Target, a response regulator receiver domain-containing protein from Albimonas: MTPIPLIALVDDDAPFLRAMESLMRALGWRAEGFSSAEGFLGSTARTEAACIVSDVQMPGMGGMELMRRLAAEGGGAPVILVTARTEARLDEEARAGGALCLLRKPVEPQALIDCVSRALDAA

Starting nanobody (VHH): QVQLVETGGGLVQAGGSLRLSCAASGRTISGHFMAWFRQAPGTEREFVALISSSGSPTYADSVKGRFVISRDNDKNMAYLQMNSLKSEDTAIYYCGALDFSGSGDSGFVLDEVYWGQGTQVTVSS

Predicted complex (target, then binder):
Amino acid sequence: MTPIPLIALVDDDAPFLRAMESLMRALGWRAEGFSSAEGFLGSTARTEAACIVSDVQMPGMGGMELMRRLAAEGGGAPVILVTARTEARLDEEARAGGALCLLRKPVEPQALIDCVSRALDAA
Amino acid sequence: QVQLVETGGGLVQAGGSLRLSCAASGRTISGHFMAWFRQAPGTEREFVALISSSGSPTYADSVKGRFVISRDNDKNMAYLQMNSLKSEDTAIYYCGALDFSGSGDSGFVLDEVYWGQGTQVTVSS
């Protein structure tokens, strides 16, 4: 029997962050929201999270840089990126950086569920 | 708003099957995510299954391959088919409806959650 996984959620959009937390908890997972990449990195969730969902563009450190920094620490939980940007090249950039998924805003709840489920299955 | 009533619970032998129904009234549930949770005595409520408004299901690991969630939007119903039941499946099963909207800049927000009163499922060994 495995422990209940923690989903870390990083996004500066407070209403969306709360909605994602609520959805993860409704699915029976633990969830912890962070309004910045720096807040996440300063927390115990950095090493505890089974899956990390991060906005690409945030004040300060963005999600691509966050993902690269976590990879440099010797791997870690799968990363799901979320972006309002529309450039097609971002799919390859996210994949090349090691992201499990790149989700385009506005995010559908189903798309987030599918990606998080995949992340937890790979862990 | 939305009223949810679960039916179909009861006593069943291990290895048996039950089908739970969740009848919604007040509003149509066609735009809602529908979910089943369960709670055994002395435990926290546990996620069982969820089906999106478009019909895509998600299951807890403990029930994958044994349980099937479905919905019938025309009848305003959600269902949980439970097969290969085990004593560990004994619990009160609750139906839930989650009203997500896409009114946020980044995507969805959770507007409302509705829960039923629950139906008892008892699996005897």

Residues are numbered sequentially along each chain, not by an antibody scheme. The target site is a largely helical, hydrophobic patch (Phe16, Ala19, Met20, Leu23, Leu27, Pro109, Leu112, Ile113), bordered by polar residues and the Lys105–Val107 loop. All structures and binding outcomes here are computed, and none is measured.

## Round 1

The starting nanobody is the first baseline, and takes Ser56→Thr, Gly107→Ile and Phe108→Tyr. Ser56 in CDR2 and Gly107 in CDR3 only graze the target, while Phe108 nestles in the hydrophobic patch. Predicted binding is sharply reduced. No reliable pose emerges; burying a hydroxyl may be costly.

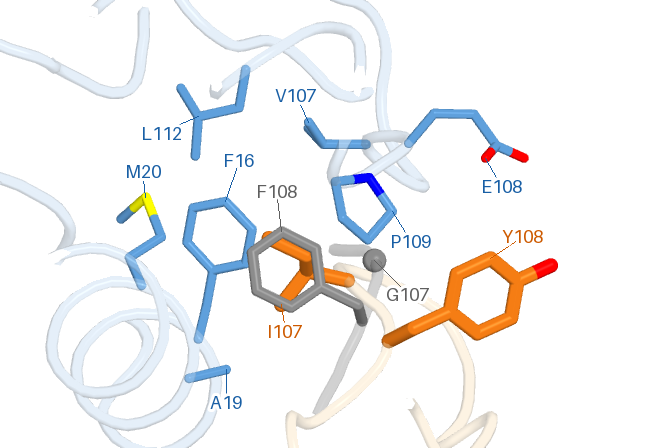
Phe108→Tyr and Gly107→Ile (old side chains gray, new orange) near target Phe16, Met20 and Val107 (blue). In every panel, a dashed line is a polar contact in that particular model; a bond that most other predictions lack is treated as absent in the text.

## Round 2

Ser52→Phe, Phe100→Leu and Gly107→Gln come together. Ser52 hydrogen-bonds to target Gln110, Phe100 rests against target Leu23 and Pro109, and Gly107 skims the target loop. The result is a large predicted loss. The binder cannot be placed convincingly, perhaps because two small residues become bulky.

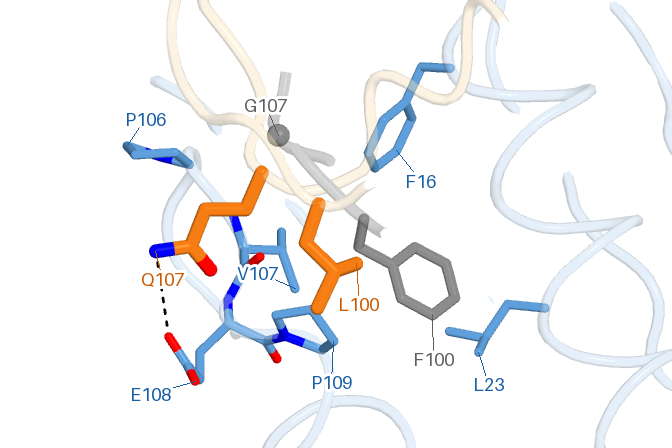
Gly107→Gln and Phe100→Leu with target Phe16, Leu23 and Pro109.

## Round 3

Leu50→Arg, Ser56→Asn and Phe108→Leu alter contacts with target Leu27, Gln110 and the central patch, respectively. They are predicted to diminish binding greatly. The pose is uncertain, but charge beside a nonpolar surface and a lost ring could both contribute.

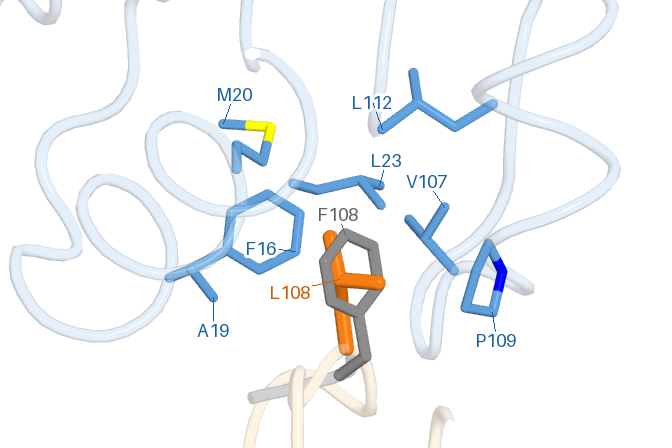
Phe108→Leu among target Phe16, Met20, Leu23 and Leu112.

## Round 4

CDR3 takes Ser106→Ile, Gly107→Leu and Phe108→Trp. In this stretch leading into the patch, Ser106 hydrogen-bonds to target Asp13 and Lys105. Predicted binding is greatly reduced, with no dependable pose. Three larger side chains may not fit, and isoleucine lacks serine's hydroxyl.

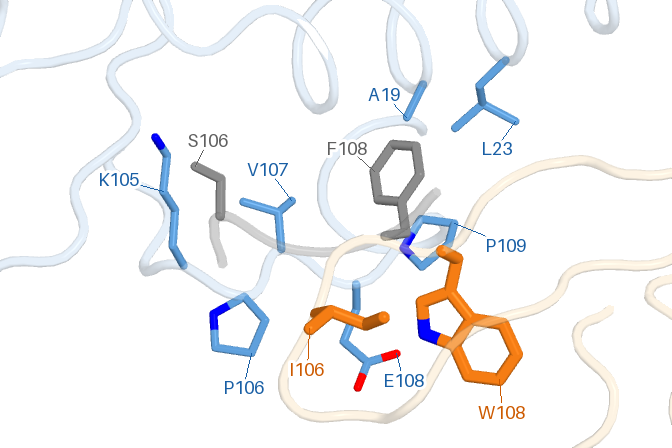
Phe108→Trp and Ser106→Ile with target Leu23, Lys105 and Val107.

## Round 5

The changes are Phe33→Ile, Phe108→Thr and Val109→Phe. Phe33 in CDR1 lies against target Pro109 and Ile113, Phe108 in the patch, and Val109 against target Pro15. A heavy predicted loss follows. The complex is unresolved; threonine may be too small and polar to replace the ring.

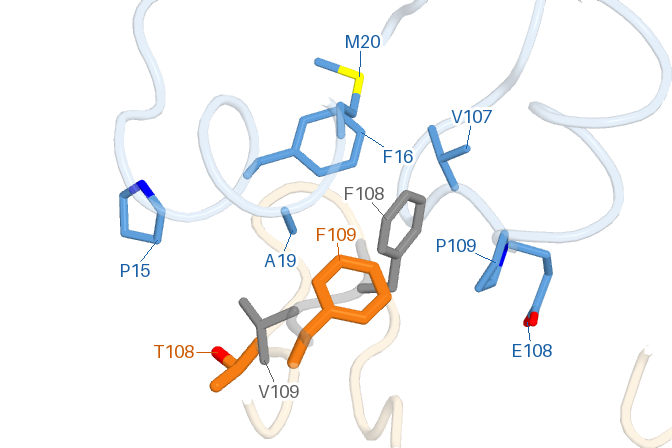
Phe108→Thr and Val109→Phe, laid onto the baseline pose, near target Pro15, Phe16 and Met20.

## Round 6

This round combines Phe33→Tyr, Pro57→Thr and Asp105→Arg. Phe33 meets target Pro109 and Ile113, Pro57 has no lasting contact, and Asp105 brushes target Pro106. Predicted binding is improved, and all three changes enter the baseline.

Tyr33 keeps target Pro109 and hydrogen-bonds to the backbone of target Gln110, while Thr57 and Arg105 make only light contact. The added hydroxyl may help, but it is not tested alone, and binder Ser52 and Phe108 lose hydrogen bonds.

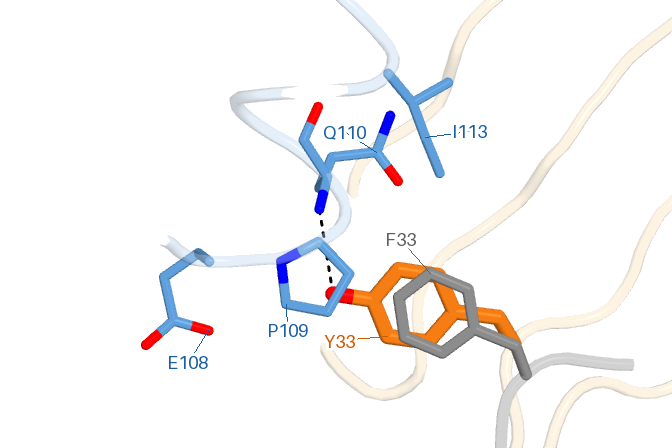
Phe33→Tyr beside target Pro109, Gln110 and Ile113.

## Round 7

Next come Phe100→Ile, Ser103→Ala and Glu112→Asp. Only Phe100 steadily touches the target, at Leu23 and Pro109. Predicted binding is essentially unchanged, so the baseline stays. Ile100 retains only target Pro109, suggesting that the ring is dispensable.

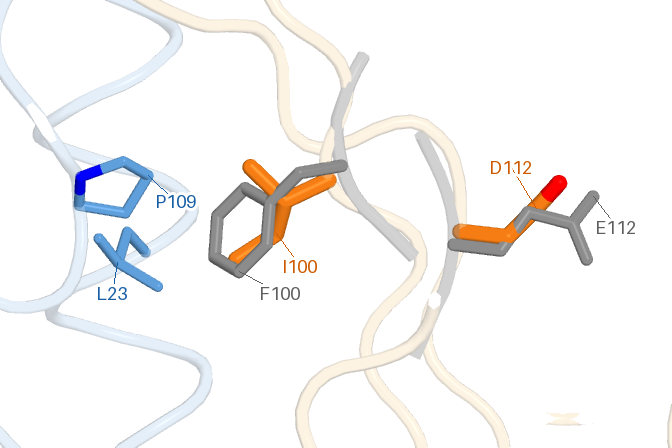
Phe100→Ile and Glu112→Asp with target Leu23 and Pro109.

## Round 8

Thr58→Asp, Ser106→Glu and Phe108→Trp replace a threonine hydrogen-bonded to target Gln110 and Asp114, the serine at target Asp13, and the ring in the patch. The predicted loss is large, and no credible pose remains. Both new carboxylates would face acidic residues, making repulsion plausible.

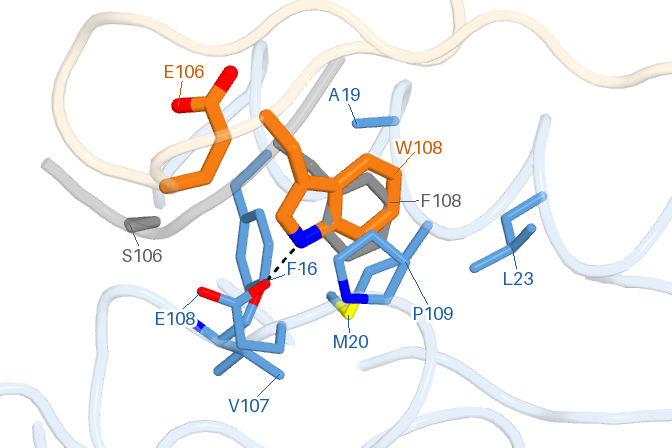
Phe108→Trp and Ser106→Glu with target Phe16, Met20 and Val107.

## Round 9

The binder takes Tyr33→Ile, Leu50→Tyr and Ser106→Asp. Tyr33 engages target Pro109 and Gln110, Leu50 target Ile113, and Ser106 target Asp13 and Lys105. The set is predicted to diminish binding.

The pose shifts: Ile33 merely grazes target Leu23, and Tyr50 spans target Leu27 and Ile113. Asp106 forms a salt bridge with target Lys105, but repulsion from target Asp11, Asp12, Asp13 and Asp55 may outweigh it.

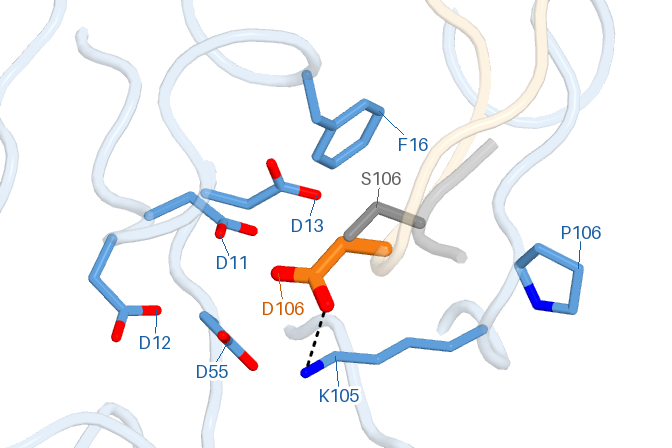
Ser106→Asp near target Asp11, Asp12, Asp13, Asp55 and Lys105.

## Round 10

Ser56→Arg, Phe100→Leu and Leu110→Phe are combined. Ser56 touches target Gln110, Phe100 target Leu23 and Pro109, and Leu110 target Ser22 and Leu23. Predicted binding is severely reduced. Without a trustworthy pose, crowding at binder positions 56 and 110 is only a guess.

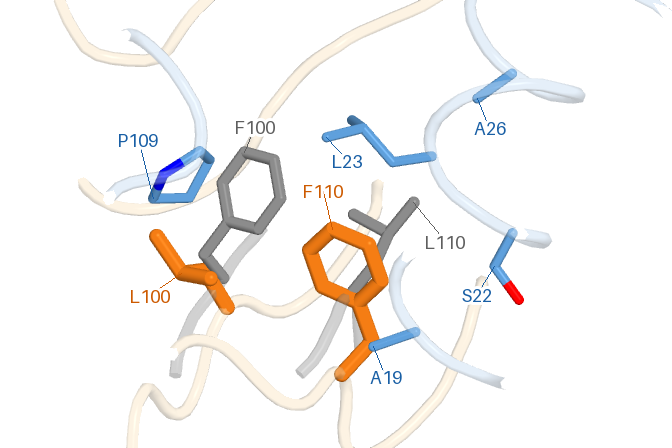
Leu110→Phe and Phe100→Leu with target Ser22, Leu23 and Pro109.

## Round 11

Leu50→Ala, Ser106→Lys and Val109→Ala affect packing against target Ile113, hydrogen bonds to target Asp13 and Lys105, and a glancing contact with target Ala19. They bring a large predicted loss and no settled pose. Alanine offers less packing surface, and lysine may be too long despite the nearby acids.

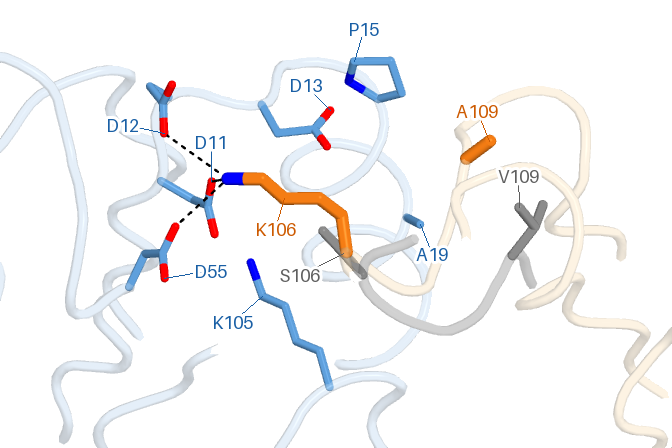
Ser106→Lys and Val109→Ala with target Asp13, Ala19 and Lys105.

## Round 12

Here the changes are His32→Phe, Phe100→Ile and Gly102→Pro. Phe100 contacts target Leu23 and Pro109; the other two have no steady partner. The combination is predicted to boost binding greatly and becomes the baseline.

Ile100 keeps target Pro109, while Phe32 and Pro102 stay off the interface. Binder Phe47 and Tyr59 gain contacts with target Trp29 and Ser117, though Tyr33 and Ser106 lose hydrogen bonds to target Gln110 and Lys105. These contacts do not clearly explain the gain. Since Ile100 also appears in the neutral round 7, Phe32 or Pro102 may help by shaping the loops.

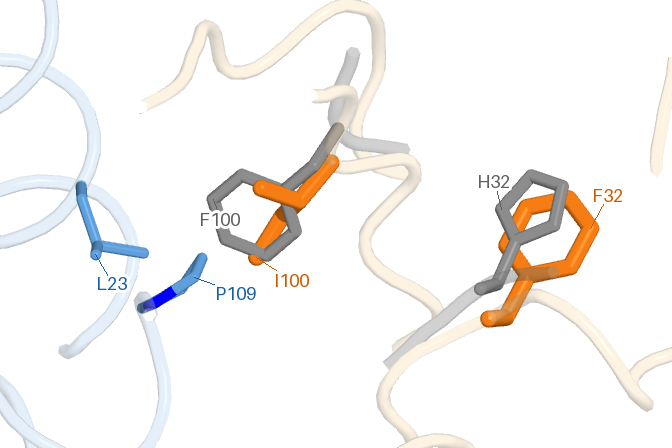
Phe100→Ile and His32→Phe with target Leu23 and Pro109.

## Round 13

Ser30→Lys, Tyr33→Ile and Leu98→Phe follow. Ser30 has no steady contact, Tyr33 covers target Pro109, Gln110 and Ile113, and Leu98 skims target Leu23 and Leu27. Predicted binding is much reduced. Phe98 packs against target Leu23, Ala26 and Leu27, but Ile33 scarcely reaches the target, which may matter more.

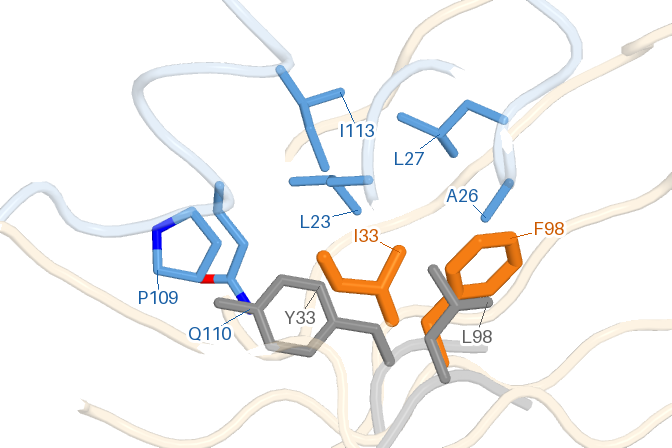
Tyr33→Ile and Leu98→Phe with target Leu23, Leu27, Gln110 and Ile113.

## Round 14

This round brings Leu50→Ser, Thr58→Ser and Arg105→Tyr. Leu50 and Thr58 lean on target Ile113, Thr58 also bonds to target Gln110 and Asp114, and Arg105 brushes the target loop. The outcome is a predicted loss.

Ser50 and Ser58 hydrogen-bond to target Gln110 and Ser117, respectively, and Tyr105 meets target Ala84. These contacts apparently cannot replace the packing against target Ile113.

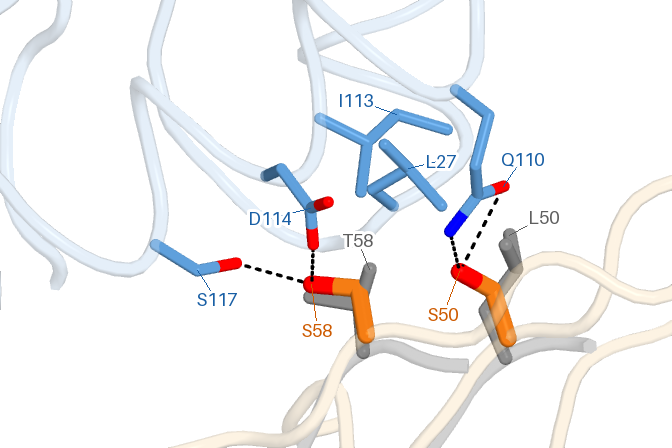
Thr58→Ser and Leu50→Ser with target Gln110, Ile113, Asp114 and Ser117.

## Round 15

Thr57→Ile, Ser106→Asn and Leu110→Ile change residues that respectively graze target Gln110 and Asp114, bond to target Asp13, and touch target Ser22. Predicted binding is reduced. Asn106 adds a hydrogen bond to target Lys105 and Ile110 reaches target Leu23, so the contacts leave this loss unexplained.

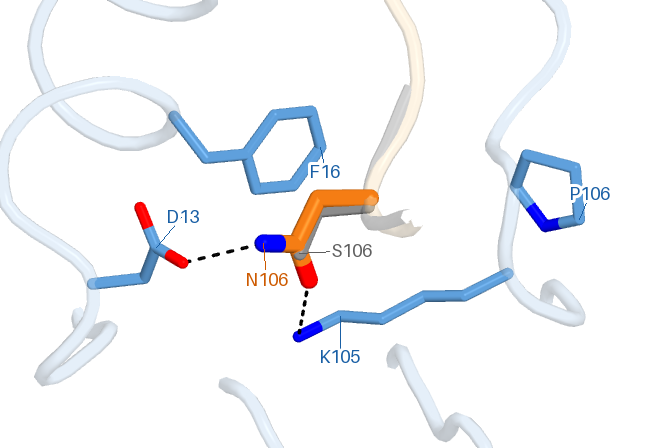
Ser106→Asn beside target Asp13, Phe16 and Lys105.

## Round 16

Tyr33→Leu, Leu50→Tyr and Ile100→Thr alter residues that together cover target Pro109, Gln110 and Ile113. They are predicted to diminish binding sharply. Tyr50 and Thr100 keep their partners, but Leu33 loses steady contact, and binder Phe47, Thr58 and Tyr59 also shed contacts. The missing ring at position 33 is a plausible cause.

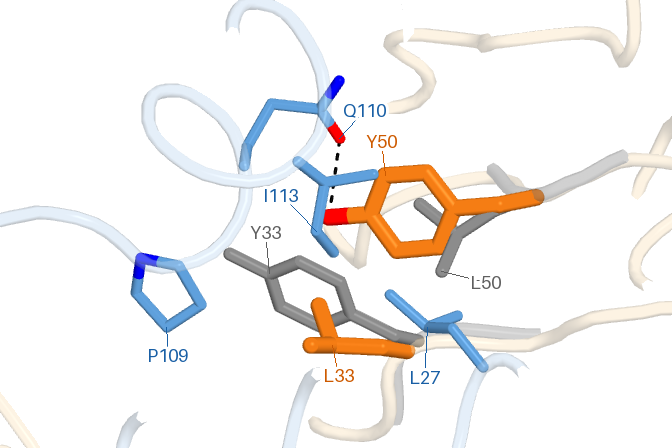
Leu50→Tyr and Tyr33→Leu with target Pro109, Gln110 and Ile113.

## Resulting design

The round 12 design is the best, with a large predicted gain over the start. It carries His32→Phe, Phe33→Tyr, Pro57→Thr, Phe100→Ile, Gly102→Pro and Asp105→Arg.

Final sequence: QVQLVETGGGLVQAGGSLRLSCAASGRTISGFYMAWFRQAPGTEREFVALISSSGSTTYADSVKGRFVISRDNDKNMAYLQMNSLKSEDTAIYYCGALDISPSGRSGFVLDEVYWGQGTQVTVSS

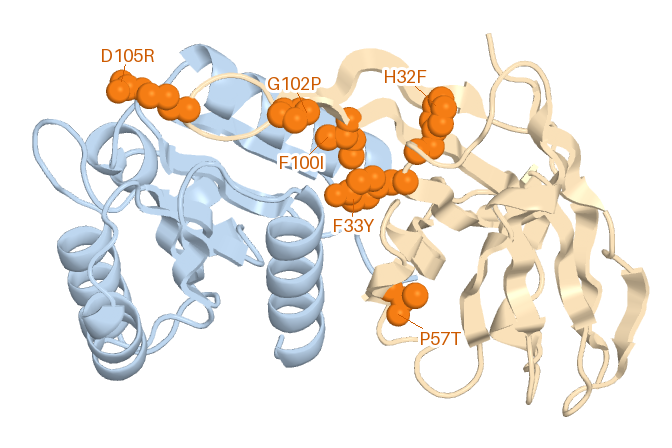
The final complex, with the target pale blue, the binder pale orange and changed side chains as orange spheres.

## What the predictions favor

Because changes always come in threes, preferences at single positions are inferences. The predictions favor binder Phe108 in the hydrophobic patch and a small, neutral Ser106 bonding to target Asp13 and the Val107 backbone. Every variant replacing either fares worse.

Along the target helix bearing Pro109 and Ile113, they favor an aromatic Tyr33, a hydrophobic Leu50, and Thr58, which both packs and hydrogen-bonds. Isoleucine suffices at binder position 100, best accompanied by Phe32 and Pro102. Framework Phe37 and Phe47 cover target Leu27, and binder Lys64 forms a salt bridge with target Asp121.

The predictions argue against acidic side chains facing the target's aspartates, extra bulk at binder positions 106–108, aliphatic residues at 33, and trading hydrophobic packing for serine hydrogen bonds.